# Refining an antibody Fv against a PadR family regulator

The target is a PadR family transcriptional regulator from *Streptomyces*.

Target sequence: MEETSTPRAQWLRGVLDMCLLALMAEAPVYGYEMTVRLAKAGLDVADGSIYPALARLRKRELVTVERRSGGGGPARTYYMPSEAGLRMLRSWSRDWGAFATSIHTIIGPPAREES

Starting Fv, numbered sequentially along each chain: VH: QVQLVQSGAEVKKPGASVKVSCKASGYIFDFHAINWVRQAPGQGLEWMGWIGPFLGKTDYAQKVQGRVTMTADTSTSTAYMDLRSLRSDDTAVYYCARYVFDSSRYSYFVWGQGTTVTVSS VL: DIVMTQTPLSLSVTPGQPASISCKSSQSRLESDSAFRFYWYLQKPGQPPQLLIYEASNRFSGVPDRFSGSGSGTDFTLKISRVEAEDVGIYYCMQFVFMILTFGQGTKVEIK

Co-folded model of the target and the binder:
Amino acid sequence: MEETSTPRAQWLRGVLDMCLLALMAEAPVYGYEMTVRLAKAGLDVADGSIYPALARLRKRELVTVERRSGGGGPARTYYMPSEAGLRMLRSWSRDWGAFATSIHTIIGPPAREES
Amino acid sequence: QVQLVQSGAEVKKPGASVKVSCKASGYIFDFHAINWVRQAPGQGLEWMGWIGPFLGKTDYAQKVQGRVTMTADTSTSTAYMDLRSLRSDDTAVYYCARYVFDSSRYSYFVWGQGTTVTVSS
Amino acid sequence: DIVMTQTPLSLSVTPGQPASISCKSSQSRLESDSAFRFYWYLQKPGQPPQLLIYEASNRFSGVPDRFSGSGSGTDFTLKISRVEAEDVGIYYCMQFVFMILTFGQGTKVEIK
């Protein structure tokens, strides 16, 4: 990547697929809705990052999609986890927990930053 | 068919707790959040929060934050709403609801039948 | 926070006449097309709420064709072309945005 402006952006690229899959496990969602929900969680992700991540998840068959072309509004692609997607999410979430713990073994326990 | 069946009516004293159950059938319980909504007598409908059974993630309405715990047991396909430190204004019918999204049809909520909780001295 | 505002809050209708209920959502920028997440419910006296219209304009199974819904963005309307006695009750609009169910205040419909 030619420009990695912040460490946070780099970290997010490593976990974005997991975050998207977790959102889908709560209810079917479409791309813009995922962007807004990530932003509410403090994760500012550009459209240019979300849709390639969705494509990766589809290619690995971790999600299923449904396009709705209703009579009143624009068509939308809704994303849902597959059974494999749910198994992967479970494994990923556990592995992230172990990874985060390992990092904090080195850098110290999480601290309440600035006020 | 998605179906949600709730536990029976409860009468409680102020300061007590109530735990309402919502048993799901007709779908893979793990995949879908359960929402809780209540309606006090003569009042409108009020969202209380949701529980995602798969990760155990919850989000609660500000008004009940700190007094409510929502849980789910995937082995029995049952969601629970536990409301503590009950007050008389918690008297209401409590509903669980699940969002249905069908590839060939429609999106809407399926609701449980409601559980009447009465808080009186 | 999203606020759903219904007008009118009360409606007294002569049998056989039309009725119209408006619902306005305070949110518009959170979803570009909120119709997919917009619903109308009827709560008849002594009963739980029952679904009438889903996705803003689609009648649910068993709902008479005298009921119709329309709208998009922030403005939605429920119309009853010819009110009958069985239509008495409180009508709620509801929007499901970002995992939150937000209800209007309700519109009580009565027969004159």

All structures and binding outcomes here are computed predictions, not measurements.

## 1. VH Ser104→Gly and VL Arg37→Gly

VH Ser104 grazes target Glu66, while VL Arg37 forms a salt bridge with target Glu33 and hydrogen-bonds to the backbone of target Pro28. Does a variant with glycine at both positions gain binding?

No, predicted binding falls far below that of the start. No reliable pose emerges. Losing the arginine's bonds is a plausible cause, though the swaps are not tested separately.

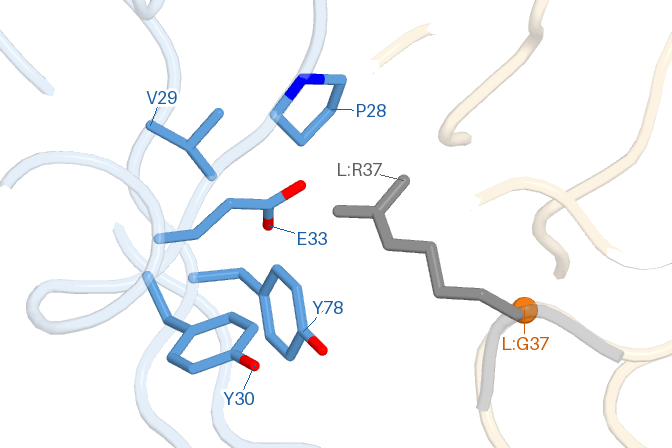
VL Arg37→Gly near target Pro28 and Glu33, with the old side chain gray, the new residue orange and the target blue. Dashes in these pictures mark polar contacts in a single prediction; the description keeps to bonds found in a majority of the models.

## 2. VH Ile28→Asn, Asp30→Leu and His32→Tyr

VH Ile28 has no steady contact, VH Asp30 brushes target Ala25 and Arg90, and VH His32 brushes target Ala25 and Glu26. What is the verdict on swapping all three?

Beneficial in the prediction, making this the best design so far. VH Tyr32 lies against target Glu26, Ala27 and Pro28, and its backbone hydrogen-bonds to that of target Ala25. The other new residues make only glancing contact. The larger ring probably covers this stretch better, but the credit belongs to the trio.

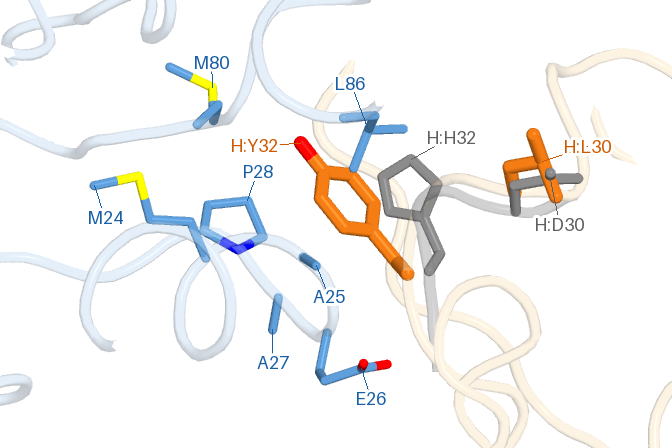
VH His32→Tyr and Asp30→Leu beside target Ala25 to Pro28 and Leu86.

## 3. VH Gly52→Leu and VL Phe98→Trp

VH Gly52 has no lasting target contact, and VL Phe98 rests on target Val36 and Lys40. Is enlarging both a downgrade from the best design so far?

Yes, a large predicted downgrade. VH Leu52 finds no partner, while VL Trp98 meets target Glu33, Val36 and Arg37. VH Tyr32 loses its hold on target Ala25 and Glu26, suggesting that added bulk at either site shifts the fit.

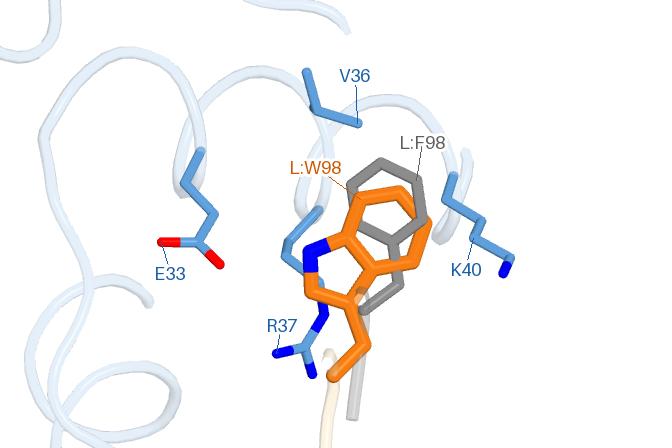
VL Phe98→Trp with target Glu33, Val36, Arg37 and Lys40.

## 4. VH Phe31→Ser

In CDR-H1, Phe31 covers target Pro81, Ser82, Glu83 and Leu86. Should the serine swap be considered a gain in binding?

No, predicted binding is about the same, and phenylalanine stays. Serine makes no steady contact, so the ring apparently contributes less than its footprint suggests.

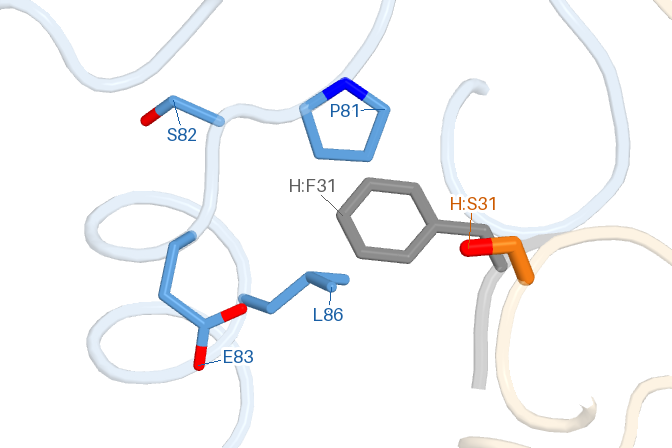
VH Phe31→Ser with target Pro81, Ser82, Glu83 and Leu86.

## 5. VH Arg105→Lys and Tyr106→Lys

Both CDR-H3 residues only skim target Arg68. What is the verdict on a pair of lysines?

The pair is predicted to be beneficial and is carried forward. VH Lys105 forms a salt bridge with target Glu66 and a backbone hydrogen bond to target Arg68, while VH Lys106 remains peripheral. Better charge pairing may explain the gain, although neither swap is tried alone.

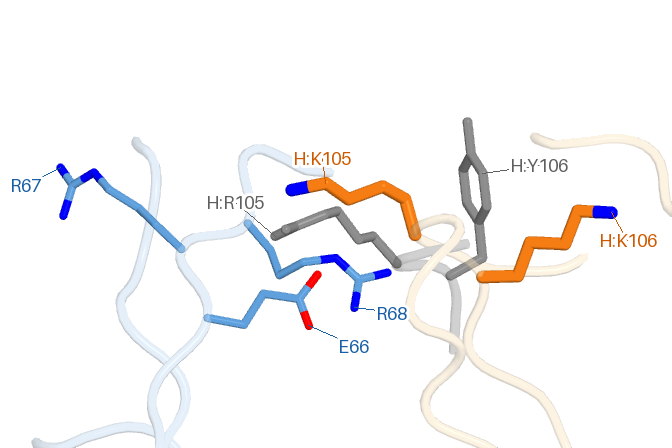
VH Arg105→Lys and Tyr106→Lys near target Glu66 and Arg68.

## 6. VH Phe101→Asp

Phe101 of CDR-H3 nestles among target Pro28, Glu66, Arg68, Tyr78 and Met80. Would aspartate here be a downgrade?

Yes, modelled binding is far worse. Aspartate forms a salt bridge with target Arg68 but sits near the like charge of target Glu66. The bridge probably cannot repay that repulsion and the lost hydrophobic packing.

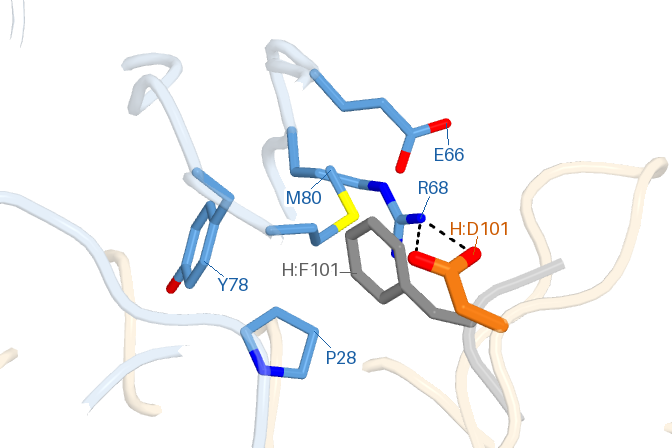
VH Phe101→Asp among target Pro28, Glu66, Arg68, Tyr78 and Met80.

## 7. VH Phe54→Val

Phe54 of CDR-H2 leans on Leu86 and Arg90 in a target helix. Does the valine variant gain binding?

Yes, it gains predicted binding and becomes the best design so far. Valine settles against target Leu86 and Leu89, and VH Lys57 regains a salt bridge with target Glu26, though it also nears the positive target Arg37. A compact aliphatic group seems to suit these leucines better than a ring.

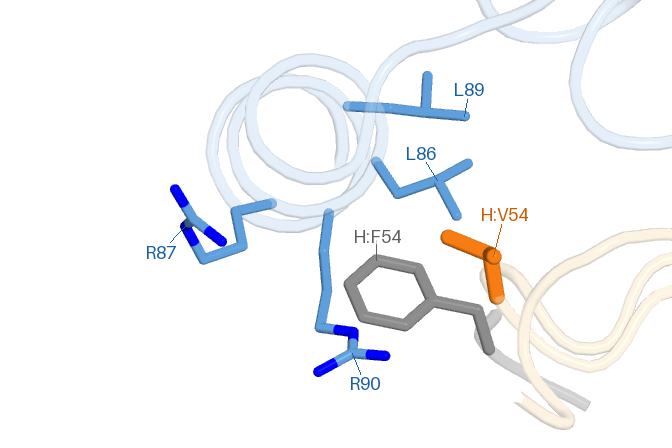
VH Phe54→Val against target Leu86, Leu89 and Arg90.

## 8. VH Tyr99→Met, VL Phe36→Leu and VL Phe98→Gln

VH Tyr99 touches target Pro28, VL Phe36 touches target Arg68 and Tyr78, and VL Phe98 touches target Glu33, Val36 and Arg37. What is the verdict on removing these rings?

Neutral in the prediction, so the swaps are dropped. On the target, methionine still meets Pro28, leucine meets Arg76 and Tyr78, and glutamine meets Lys40. None of these sites appears to require an aromatic residue.

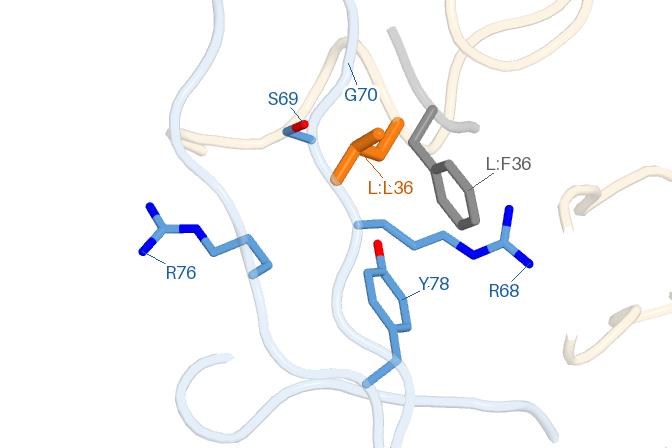
VL Phe36→Leu near target Arg68, Arg76 and Tyr78.

## 9. VH Ala33→Tyr and Phe101→Glu

VH Ala33 shares a backbone hydrogen bond with target Glu26, and VH Phe101 fits against target Pro28, Arg68, Tyr78 and Met80. Should this variant count as a downgrade?

Yes, a steep one in computed binding. VH Tyr33 rests on target Glu26. VH Glu101 pairs with target Arg68 but approaches target Glu66, and VH Asp102 loses its backbone bond to that arginine. The resemblance to variant 6 points to the acid, though the tyrosine may contribute.

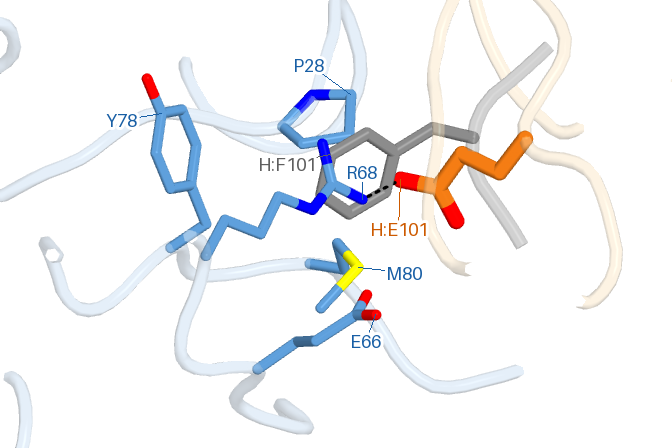
VH Phe101→Glu among target Pro28, Glu66, Arg68, Tyr78 and Met80.

## 10. VL Phe36→Ser

Phe36 of CDR-L1 lies across target Arg68 and Tyr78. Does serine bring a gain in binding?

No, the predicted effect is neutral, and the swap is not kept. Serine hydrogen-bonds to target Tyr78 and contacts target Gly70, perhaps offsetting the lost ring.

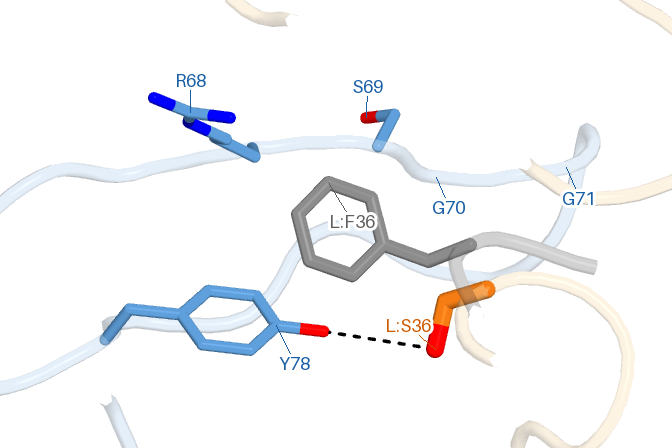
VL Phe36→Ser with target Arg68, Gly70 and Tyr78.

## 11. VH Trp50→His and Tyr99→Ile

VH Trp50 presses on target Glu26, and VH Tyr99 on target Pro28. What is the verdict on shrinking both?

Neutral as modelled, leaving the best design so far unchanged. Histidine hardly reaches target Glu26, while isoleucine keeps the contact with target Pro28. A new salt bridge between VL Asp33 and target Arg76 may compensate.

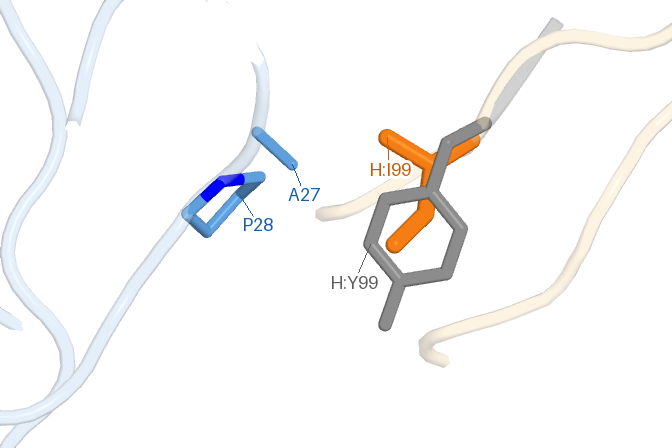
VH Tyr99→Ile beside target Ala27 and Pro28.

## 12. VH Asp102→Lys, VH Lys105→Trp and VL Ala35→Lys

VH Asp102 bonds through its backbone to target Arg68. VH Lys105 by now only grazes target Glu66 and Arg68, and VL Ala35 grazes target Gly70 and Gly71. Is this variant a downgrade?

Yes, it is predicted to bind worse. VH Lys102 keeps the backbone bond, VH Trp105 scarcely engages, and VL Lys35 hydrogen-bonds to the backbone of target Gly71. These contacts do not readily explain the loss, though extra positive charge near target Arg68 might.

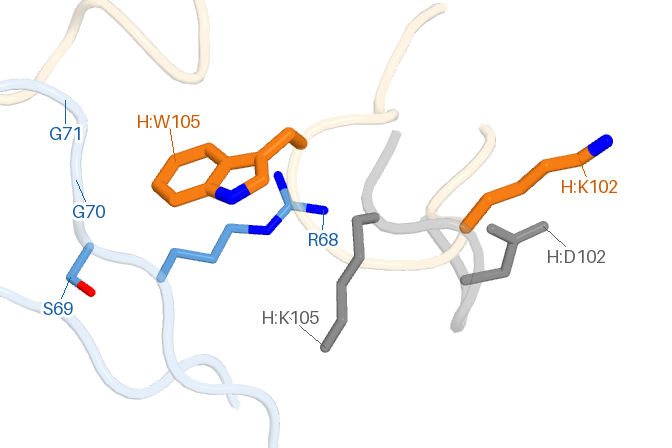
VH Lys105→Trp and Asp102→Lys near target Arg68 to Gly71, with the old binder laid onto the new pose.

## 13. VH Phe31→Tyr, VL Phe36→Tyr and VL Met99→Ile

VH Phe31 contacts target Pro81, Glu83 and Leu86. VL Phe36 contacts target Arg68 and Tyr78, and VL Met99 contacts target Glu26 and Ala27. Do these swaps gain binding?

No, expected binding stays about level, and they are set aside. VH Tyr31 hydrogen-bonds to the target backbone at Pro81 and Glu83, VL Tyr36 does so at Arg68, and isoleucine preserves methionine's contacts. The new bonds may merely replace bonds to water.

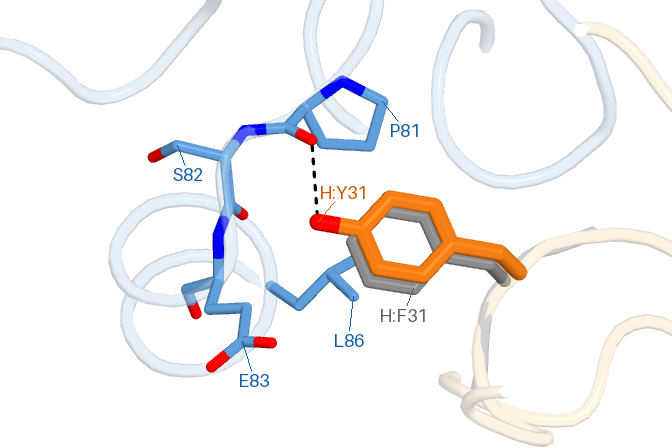
VH Phe31→Tyr with target Pro81, Glu83 and Leu86.

## 14. VH Leu55→Asp, VH Lys57→His and VL Phe36→Tyr

VH Leu55 sits on target Leu89, VH Lys57 pairs with target Glu26, and VL Phe36 meets target Arg68 and Tyr78. What is the verdict on this combination?

Strongly detrimental in the prediction, with no dependable pose to inspect. Because variant 13 tolerates VL Tyr36, suspicion falls on the VH swaps, which put a charge beside a leucine and probably remove a salt bridge.

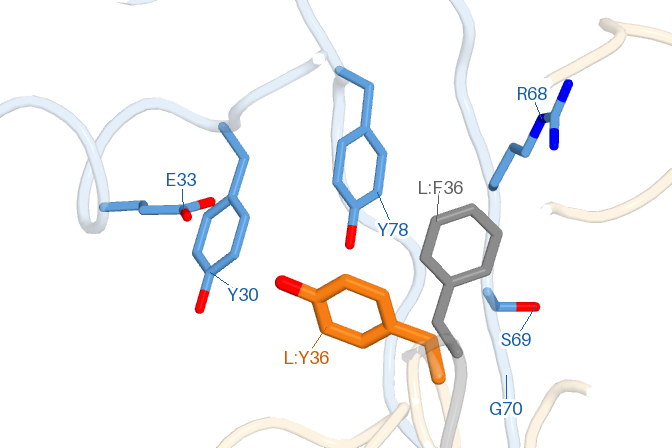
VL Phe36→Tyr near target Arg68 and Tyr78, with the variant laid onto the earlier design's pose.

## What the predictions favor

Variant 7 is the best overall, with far better predicted binding than the start. It carries VH Ile28→Asn, Asp30→Leu, His32→Tyr, Phe54→Val, Arg105→Lys and Tyr106→Lys.

Final design: VH: QVQLVQSGAEVKKPGASVKVSCKASGYNFLFYAINWVRQAPGQGLEWMGWIGPVLGKTDYAQKVQGRVTMTADTSTSTAYMDLRSLRSDDTAVYYCARYVFDSSKKSYFVWGQGTTVTVSS VL: DIVMTQTPLSLSVTPGQPASISCKSSQSRLESDSAFRFYWYLQKPGQPPQLLIYEASNRFSGVPDRFSGSGSGTDFTLKISRVEAEDVGIYYCMQFVFMILTFGQGTKVEIK

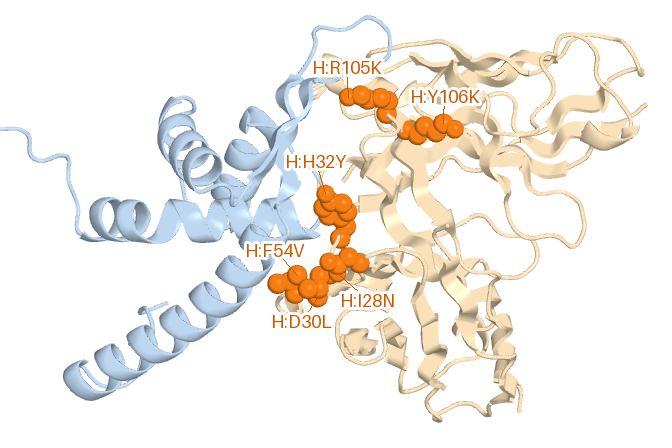
The final complex, with the target pale blue, the binder pale orange and side chains changed from the start as orange spheres.

The predictions favor a hydrophobic ring at VH 101 against target Pro28, Tyr78 and Met80, and a compact aliphatic residue at VH 54 against target Leu86 and Leu89. Grouped swaps give less direct support to tyrosine at VH 32, leucine at VH 55, lysines at VH 105 and 106, and positive charges at VH 57 and VL 37 facing target Glu26 and Glu33, respectively.

VH 31, VH 99 and VL 36 accept varied side chains. The predictions argue most clearly against an acid at VH 101. More tentatively, they disfavor stripping VL Arg37, placing an acid at VH 55, enlarging VH 52 and VL 98 together, or reversing the charge at VH 102.